Tuning an antibody Fv against the mRNA interferase HigB

The target was HigB, an mRNA interferase from Cytophagales, and the chain used here may be only one domain of it. Enzymes of this family are the toxin half of toxin-antitoxin pairs and act by cutting messenger RNA. Everything below, the structures as well as the verdicts on binding, came out of a structure prediction model; no assay was run.

Target sequence: MNVISLKKIKEYYTQNAGAKLPLTSWYKTTKHAEWKDLNALKKDFPSADLVKDGRVVFNIKGNHYRLVARVSFQYKSIMVKWIGTHAEYDKIDAGTI

The binder was an antibody Fv, a heavy chain variable domain (HC) paired with a light chain variable domain (LC). Residues are numbered sequentially along each chain, not by an antibody scheme. Binder residues always carry HC or LC; residues without a chain label belong to HigB.

Starting binder: VH: QVQLVQSGAEVKKPGSSVKVSCKASGGDISYLDISWVRQAPGQGLEWMGWIDIAFRDINYAQKFQGRVIITADESSNTAYMELNSLKSEDTAVYYCAKSLDNENEPPGSILQMVLDIWGQGTMVTVSS VL: DIVLTQTPLSLPVSLGDQASISCRSSQSLVNSKGENALHWYLQKPGQSPKLLIYKGSNRASGVPDRFSGSGSGTDFTLKISRVEAEDLGVYFCSQSLDHKSATFGAGTKLELK

Predicted starting complex, target first:
């Protein structure tokens, strides 16, 4: 998949050292993946959830972090919209950013 | 535990270039950021630049901008530092080093540029 | 630019002495997360530097508890409660305030009297 907004990933884990290895692992898996649909995505990330507006919420390092991305299976692209802790995620609307 | 193993000593003439390698063992280098630090004989430590390998983000110290090229090859698990237009003042031991990693760090903790694992060093001698 | 000033430049000791090394920064080293971006390294003769203390006071893995770091902002101290022969070498402080670069102090040589 073509991963867009790599800057969001780098900026987050630079400020949150515990996220560096898990986010790097997510990125390596995602960039080499050729997901045709959500079912293929969930084979790599079983705890991922679809939300509105083509967005998927990923659990990073179990329940420590959330990554929200807009996924286009047609264009084989994924745009990182937001990264944060589980607690911060509870305070946002993932459908709107 | 990741280890960093560097290429052997080199003797160079002024105006030439040197390329020092830094191979990771016991881990995947694409999870690391690698700094390059040099030490002239009897002198202190001087940071030259850094690469975040997975994201191909590179930063150079202003003093070396335009003379240093930092690269990595994930397939060979190796980082490189090339220094061009060598002068006698470039005679030094060149180290690669990685930033400390800890997945158990709480949110808001910064460990970048805390250099926990260092290579053994590569002596580069620049003489006529 | 951030200047780190280490004192003393040379510290002669006897084994078993307490040693104290100072690092003073030209500006505050408190980062955007409220952490002290100041680290200590030991370079033994003929060896690579080794991380001792990070973020002012945290001991790196495998570092004996006779090493302690203290201070905040601009003034930092490394203490060795009882110097052993393996502690001899050059101690460097380093700063990483912008987390994208580093600078080092000139070093303090811990040596036998």
């Amino acid at each position: 998949m073509n991963v867009i907004s790599l800057k969001k990933i780098k900026e987050y884990y630079t400020q949150n050292a515990g996220a560096k290895l898990p986010l790097t692992s997510w990125y390596k898996t995602t960039k080499h993946a050729e997901w045709k649909d959500l079912n293929a995505l969930k084979k790599d990330f079983p705890s991922a959830d679809l939300v509105k507006d083509g967005r998927v919420v990923f659990n990073i390092k179990g329940n420590h972090y959330r990554l929200v991305a807009r996924v286009s299976f047609q264009y084989k692209s994924i745009m990182v919209k937001w990264i944060g802790t589980h607690a911060e995620y509870d305070k946002i609307d993932a459908g709107t950013i | 535990q990741v280890q960093l193993v560097q290429s052997g000593a080199e003797v160079k003439k002024p105006g030439s270039s040197v390329k020092v390698s830094c191979k990771a063992s016991g881990g995947d280098i694409s999870y690391l950021d690698i700094s390059w630090v040099r030490q002239a004989p009897g002198q202190g430590l001087e940071w030259m630049g850094w690469i975040d390998i997975a994201f191909r983000d590179i930063n150079y110290a202003q003093k070396f901008q335009g003379r240093v090229i930092i690269t990595a090859d994930e397939s060979s698990n190796t980082a490189y530092m090339e220094l061009n237009s060598l002068k006698s003042e470039d005679t030094a031991v060149y180290y690669c080093a990685k930033s400390l990693d800890n997945e158990n760090e709480p949110p808001g903790s910064i460990l970048q540029m805390v250099l926990d694992i260092w290579g053994q060093g590569t002596m580069v001698t620049v003489s006529s | 630019d951030i200047v780190l000033t280490q004192t003393p430049l040379s510290l002669p000791v006897s084994l078993g002495d307490q040693a104290s090394i100072s690092c003073r920064s030209s500006q505050s080293l408190v980062n955007s997360k409220g952490e002290n971006a100041l680290h200590w390294y030991l370079q033994k003769p003929g060896q690579s530097p080794k991380l001792l203390i990070y973020k002012g006071s945290n001991r790196a893995s495998g570092v004996p508890d006779r090493f302690s770091g203290s201070g905040s902002g601009t003034d930092f101290t490394l203490k060795i409660s009882r110097v052993e022969a393996e502690d001899l070498g050059v101690y460097f402080c380093s700063q990483s305030l912008d987390h994208k670069s580093a600078t080092f102090g000139a070093g303090t040589k811990l040596e036998l009297k």

The site was mostly helical. It ran from L6, I9, K10 and Y13 through T14, Q15, N16 and A17 to K20, L21, P22 and T24, then on to Y27, K28 and K31, with K61, Y65 and T85 at its edges. Two features stood out: a greasy patch around L6, I9, Y13 and Y27, and a scatter of lysines that gave the surface positive charge.

The starting binder matched both. In CDR-H1, HC D28 and HC D33 formed salt bridges with K28 and K20, while HC Y31 lay over L21, T24, S25 and K28. In CDR-H2, HC F55 sat in the greasy patch, HC D52 hydrogen-bonded to Y13, and HC D57 paired with K10. The long CDR-H3 ran along T14 to A17 and reached L21, P22, K61 and T85. The light chain added LC K33 and LC H99 near T14 and Q15. This binder was the first template. Each design changed the current template, which was replaced only when a design was predicted to bind better.

The first design carried HC E105->D, in CDR-H3. The glutamate had rested against A17, and aspartate keeps the negative charge on a side chain one carbon shorter. What happened to predicted binding with HC E105->D was that it went down, so the template stayed as it was. HC D105 held no steady contact with the target. Elsewhere, HC D52 gained a salt bridge with K20, but HC E103 lost its packing on P22 and HC Q112 its hydrogen bond to T14. The shorter side chain probably could not reach A17 as glutamate had.

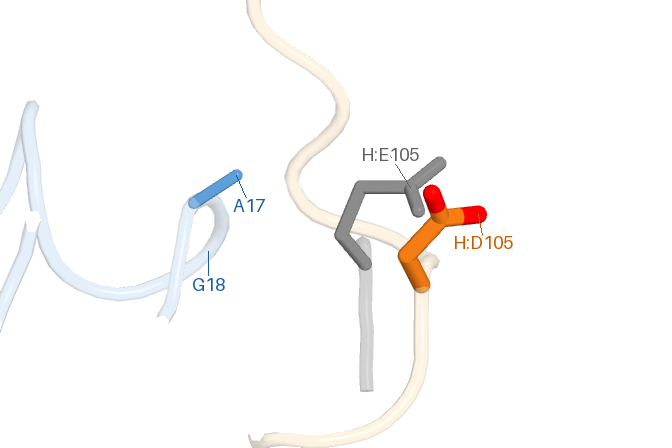
HC E105->D beside A17 and G18 of the target, with the old side chain in gray, the new one in orange and the target's residues in blue. Here and below, any dashes link polar atoms that lie close in one sampled model; a bond that most other predictions lack is treated as absent in the text.

Next came LC K33->L, in CDR-L1. The lysine had lain against Q15, and leucine replaces its long charged chain with a shorter greasy one. The interaction made by the LC K33->L variant was predicted to gain strength over the template, and this design became the new template. The gain did not come from a better contact at the position itself, since LC L33 only grazed Q15. Other contacts shifted: HC D52 now formed a salt bridge with K20 as well as its bond to Y13, HC F55 reached T24, and the backbone of HC S109 bonded to N16 as well as A17. HC D57 lost its packing on K10, and HC Q112 its bond to T14. One possible reason is that removing a positive charge suited a surface already rich in lysine.

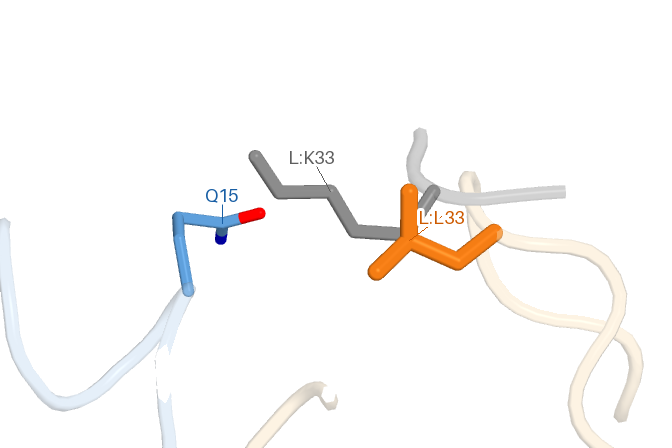
LC K33->L beside Q15 of the target.

The following design combined HC D101->L + HC S109->T + HC I110->K, all in CDR-H3. HC D101 had packed on L21, HC S109 had paired backbone to backbone with N16 and A17, and HC I110 had rested on Q15. For this triple variant, target affinity versus the template was predicted to be higher, and all three mutations were carried forward. HC L101 now covered both K20 and L21, HC T109 kept its backbone bond to A17 only, and HC K110 moved onto T14. HC F55 also touched K20, HC N104 hydrogen-bonded to K61, and LC L33 settled against Q15, while HC L111 gave up K20. Leucine against L21 is a natural greasy match and may have helped, but the three mutations were not separated, so none can claim the gain.

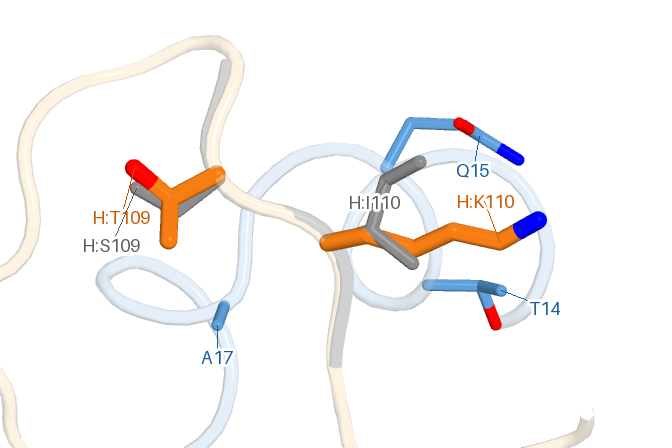
HC S109->T and HC I110->K beside T14, Q15 and A17 of the target.

HC N104->D was tried on this new template. HC N104, in CDR-H3, hydrogen-bonded to K61, and aspartate is nearly the same size but negatively charged. With HC N104->D included, the binder was predicted to track the template closely, so the template stood. HC D104 formed a salt bridge with K61 in place of the hydrogen bond. The added attraction may have been offset by the cost of stripping water from two charged groups.

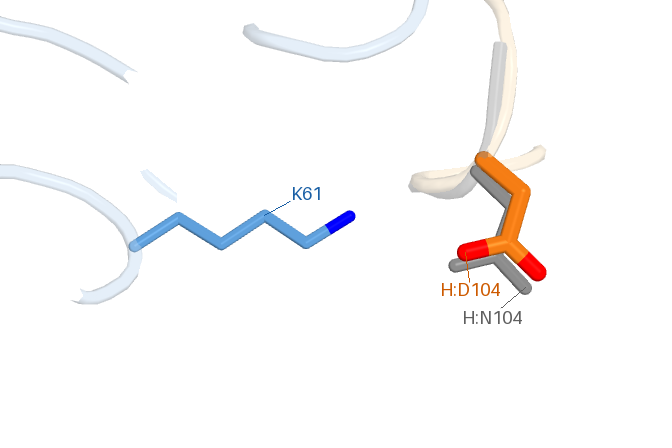
HC N104->D beside K61 of the target.

HC D52->W turned to CDR-H2. HC D52 held two partners, a hydrogen bond to Y13 and a salt bridge with K20, and tryptophan puts a large, uncharged double ring in its place. With HC D52->W made in this binder, predicted binding to the target went down by a wide margin, and the template was kept. The model found no placement it could trust, so no new contacts can be read. A likely reason is that tryptophan cannot supply the negative charge that K20 had been paired with.

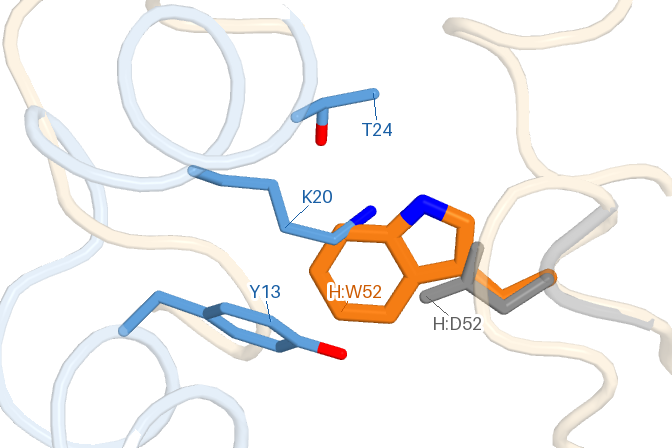
HC D52->W laid onto the template's pose, near Y13, K20 and T24 of the target.

HC E105->V returned to a CDR-H3 position seen earlier. In the current template HC E105 only skimmed G18 and Y65, and valine is smaller, greasy and uncharged. What happened to predicted binding with HC E105->V was that it stayed put, and so did the template. HC V105 nestled against A17, while LC L33 lost its contact with Q15. A small greasy contact gained at one spot and lost at another may simply have cancelled out.

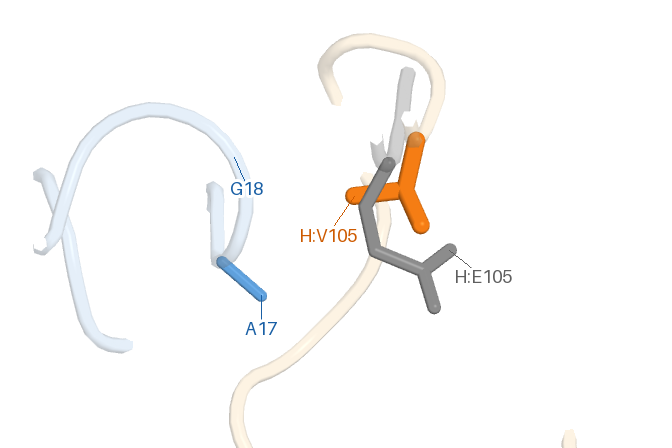
HC E105->V beside A17 and G18 of the target.

Another triple followed: HC D33->G + HC D52->E + HC L101->Q. HC D33 and HC D52 both formed salt bridges with K20, HC D52 also bonded to Y13, and HC L101 packed on K20 and L21. The interaction made by this variant was predicted to lose a great deal of strength against the template, which was retained. No reliable pose emerged. All three mutations altered the surroundings of K20, and glycine removed one of its acidic partners outright, which may have hurt; the design cannot say which change mattered most.

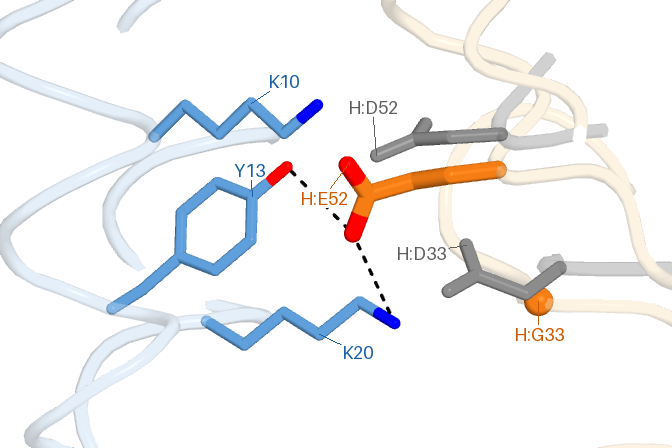
HC D33->G and HC D52->E near K10, Y13 and K20 of the target.

LC L33->Y went back to CDR-L1, where the leucine packed on Q15. Tyrosine offers a larger, aromatic side chain with a hydroxyl. For the LC L33->Y variant, target affinity versus the template was predicted to be similar, and the template did not change. HC K110 lost its contact with T14, but LC Y33 packed on Q15 and hydrogen-bonded to both its side chain and its backbone. These extra bonds may have done no more than replace bonds to water.

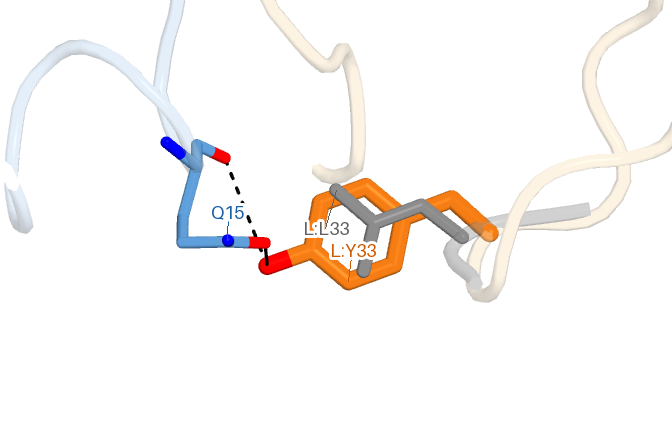
LC L33->Y beside Q15 of the target.

HC G108->L tested a CDR-H3 glycine whose backbone hydrogen-bonded to N16. Leucine adds a bulky greasy side chain where there had been none. With HC G108->L included, the binder was predicted to follow the template closely, and the template remained. The backbone bond to N16 survived, and the new side chain made no listed contact. Because the bond belongs to the backbone, it probably depended little on the side chain.

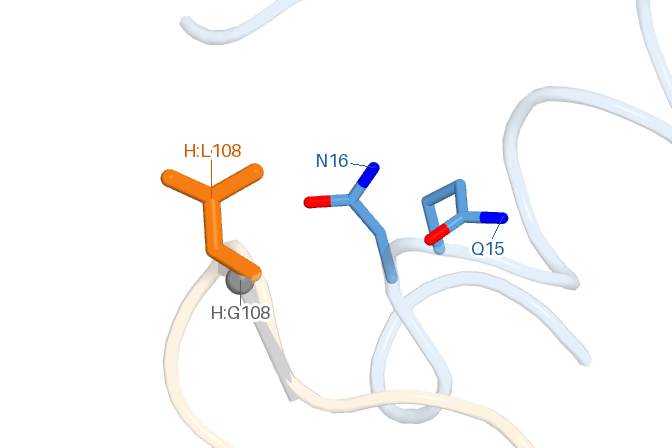
HC G108->L beside Q15 and N16 of the target.

LC L33->V tried a third replacement on the light chain, one carbon shorter than the leucine resting on Q15. With LC L33->V made in this binder, predicted binding to the target stayed put, leaving the template in place. LC V33 had no steady contact of its own, and HC K110 swung from T14 to Q15. Contact with Q15 from this position therefore seems to have been worth little.

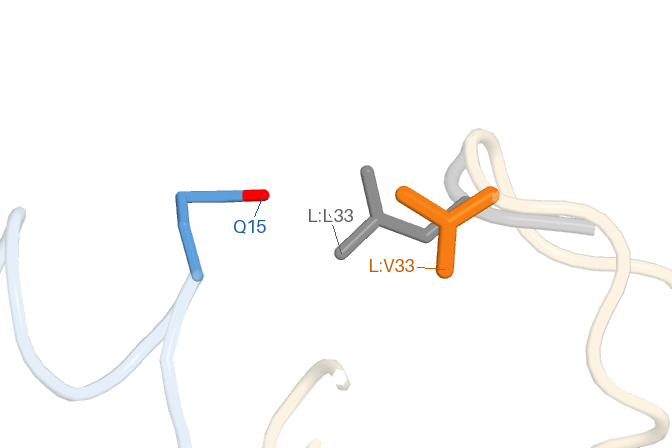
LC L33->V beside Q15 of the target.

HC S30->W, in CDR-H1, replaced a small serine that touched K28 and hydrogen-bonded to it. Tryptophan is far larger and aromatic. What happened to predicted binding with HC S30->W was that it barely moved, and the template was kept. HC W30 spread over T24, Y27, K28 and K31, and its side chain hydrogen-bonded to the backbone of T24. So much new contact without a predicted gain is not explained by the contacts; one possibility is that the larger surface also cost something to bury.

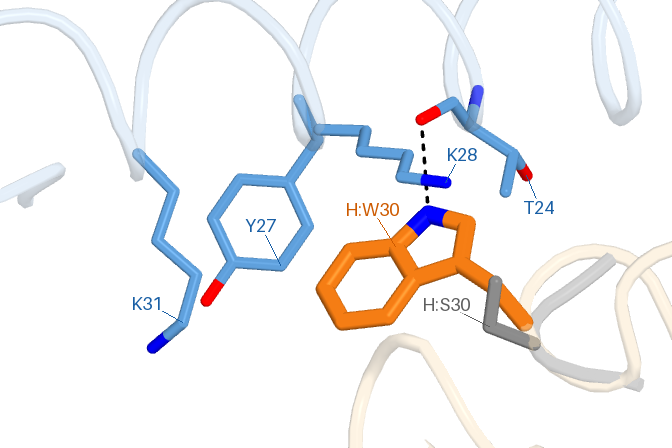
HC S30->W beside T24, Y27, K28 and K31 of the target.

HC D57->G, in CDR-H2, changed an aspartate that now only brushed K10. Glycine removes both the side chain and its charge. The interaction made by the HC D57->G variant was predicted to lose a great deal of strength against the template, which stayed. The binder shifted on the target, HC G57 made no steady contact, and HC K110 and LC L33 lost T14 and Q15. So slight a contact does not account for so large a drop. Glycine's flexibility may have loosened the loop that carries HC D52 and HC F55.

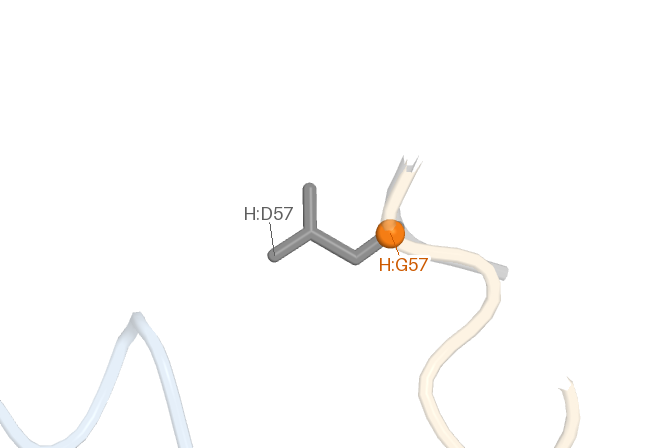
HC D57->G, with the old binder laid onto the new pose and no target residue close enough to be drawn.

The next design joined HC D28->T + HC F55->Y + HC P107->H. HC D28 formed a salt bridge with K28, HC P107 packed on T85, and HC F55 filled the patch made by L6, I9, K10, Y13, K20, T24 and Y27. For this variant, target affinity versus the template was predicted to be far lower, and the template held. No trustworthy pose was found. Threonine loses the charge facing K28, and tyrosine brings a polar hydroxyl into greasy surroundings; either could have contributed, but the mutations were not tested apart.

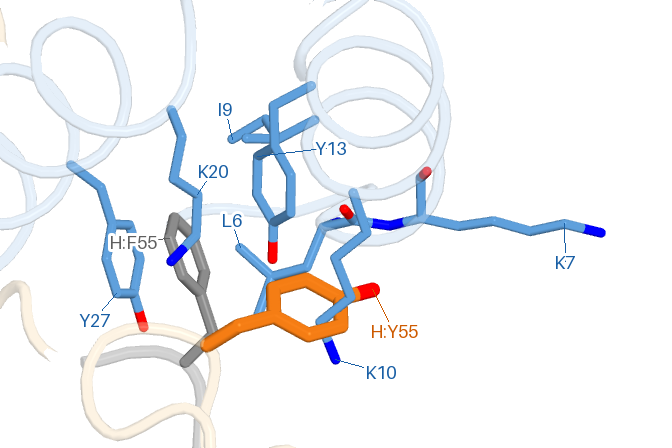
HC F55->Y laid onto the template's pose, near L6, K7, I9, K10, Y13, K20 and Y27 of the target.

HC D33->E + HC T109->Q + HC L111->I made gentler swaps. HC D33 paired with K20, HC T109 bonded through its backbone to A17, and HC L111 packed on Y13, T14 and A17 with a backbone bond to T14. With these three included, the binder was predicted to run level with the template, which was not replaced. HC E33 kept the salt bridge with K20, HC Q109 paired by backbone with Q15, N16 and A17, and HC I111 kept its backbone bond while packing on T14, A17 and K20. Charge and greasy character were preserved where they had been in use, which probably explains the tie.

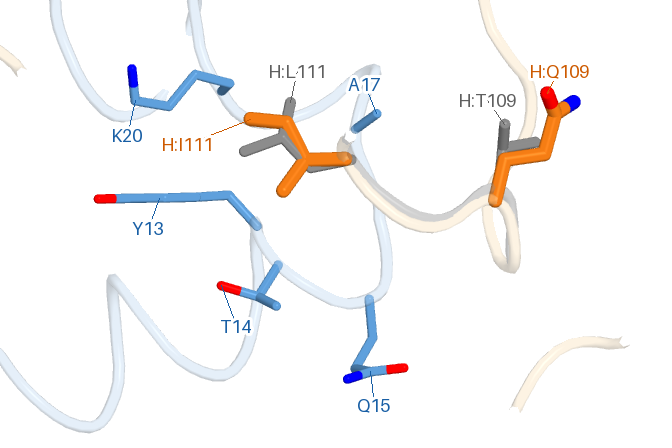
HC T109->Q and HC L111->I near Y13, T14, Q15, A17 and K20 of the target.

HC F55->S changed the CDR-H2 phenylalanine alone. Its ring touched L6, I9, K10, Y13, K20, T24 and Y27, whereas serine is small and polar. With HC F55->S made in this binder, predicted binding to the target went down sharply, and the template was kept. The model again settled on no dependable pose. Serine is probably too small to fill the space the ring had occupied.

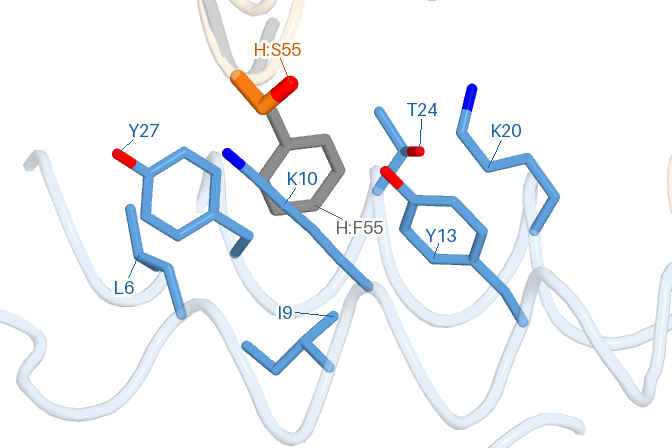
HC F55->S laid onto the template's pose, near L6, I9, K10, Y13, K20, T24 and Y27 of the target.

HC Y31->F, in CDR-H1, removed only a hydroxyl from a ring that packed on L21, T24, S25 and K28. What happened to predicted binding with HC Y31->F was that it stayed put, and the template was unchanged. HC F31 covered the same four residues. The ring, more than the hydroxyl, seems to have been what this position used.

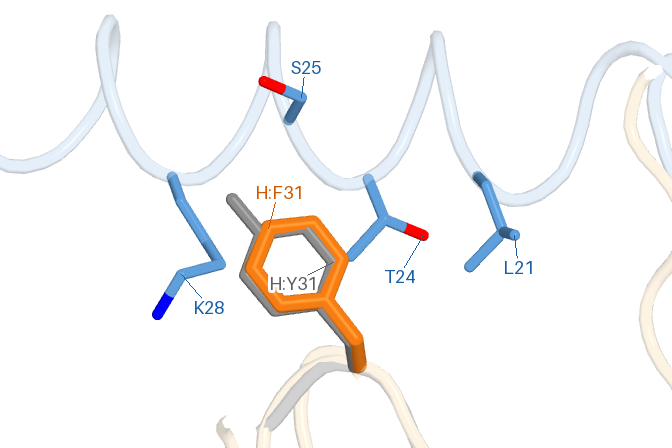
HC Y31->F beside L21, T24, S25 and K28 of the target.

HC D28->E + HC E103->D + HC E105->D exchanged acids for acids. HC D28 paired with K28, HC E103 packed on L21 and P22 with a backbone bond to K61, and HC E105 skimmed G18 and Y65. The interaction made by this variant was predicted to keep the strength of the template, which stayed. HC E28 held the salt bridge, HC D103 kept its contacts and added packing on K61, and HC D105 still only skimmed the surface. Keeping the charge at each position is the likeliest reason for the tie.

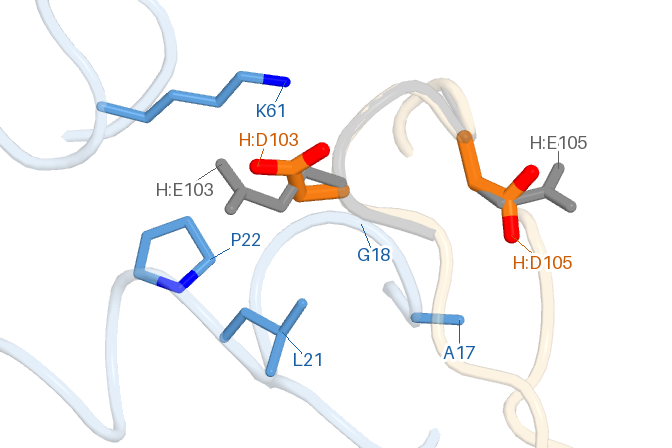
HC E103->D and HC E105->D near A17, G18, L21, P22 and K61 of the target.

Finally, HC Y31->S + HC F55->I + HC E103->W altered three contact residues at once. HC Y31 lay over L21, T24, S25 and K28, HC F55 filled the greasy patch, and HC E103 packed on L21 and P22 with its backbone bonded to K61. For this variant, target affinity versus the template was predicted to be far lower, so the template survived. No dependable pose appeared. Two aromatic rings were lost together, which may be the cause, though their shares cannot be told apart.

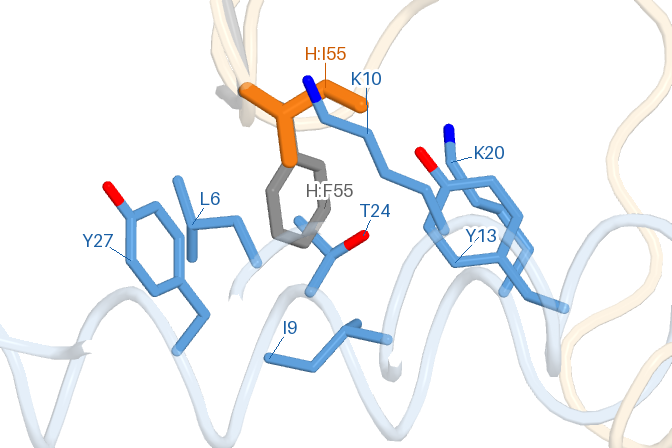
HC F55->I laid onto the template's pose, near L6, I9, K10, Y13, K20, T24 and Y27 of the target.

The best design overall was therefore the template set by the triple mutation in CDR-H3. It differed from the starting binder by HC D101->L, HC S109->T, HC I110->K and LC K33->L, and was predicted to bind far better than that start.

Final binder: VH: QVQLVQSGAEVKKPGSSVKVSCKASGGDISYLDISWVRQAPGQGLEWMGWIDIAFRDINYAQKFQGRVIITADESSNTAYMELNSLKSEDTAVYYCAKSLLNENEPPGTKLQMVLDIWGQGTMVTVSS VL: DIVLTQTPLSLPVSLGDQASISCRSSQSLVNSLGENALHWYLQKPGQSPKLLIYKGSNRASGVPDRFSGSGSGTDFTLKISRVEAEDLGVYFCSQSLDHKSATFGAGTKLELK

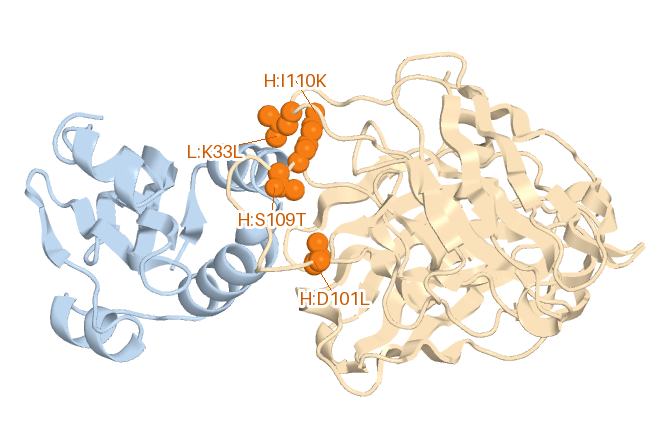
The whole final complex, with the target in pale blue, the binder in pale orange and the side chains that differ from the start as orange spheres.

What the predictions favor for this target is an aromatic anchor surrounded by acids. HC F55 is the clearest anchor: serine alone was predicted to be ruinous there, and tyrosine and isoleucine appeared only in combinations that failed. HC D52, facing Y13 and K20, should stay aspartate; tryptophan alone failed badly, and glutamate was tried only in a failing triple. HC D57 should not become glycine, although its contacts do not show why.

An acid suits HC D28 and HC D33, opposite K28 and K20, and either aspartate or glutamate appeared to serve. Losing the acid at either position was seen only in failing combinations. A flat ring suits HC 31, whether tyrosine or phenylalanine. In CDR-H3, backbone bonds to N16, A17 and T14 accompany every well-ranked version of the later template, and the side chains at HC 108, 109 and 111 tolerated the changes tried. Leucine at HC 101 and lysine at HC 110 arrived in a winning set, but their separate worth is unknown.

At LC 33, losing the lysine was favored, while leucine, valine and tyrosine ranked alike. HC 30, 104 and 105 also had room for change in the final template, with little predicted reward. The things to avoid are stripping acids that face lysines, putting a small or polar residue at HC 55, and assuming that more contact means tighter binding.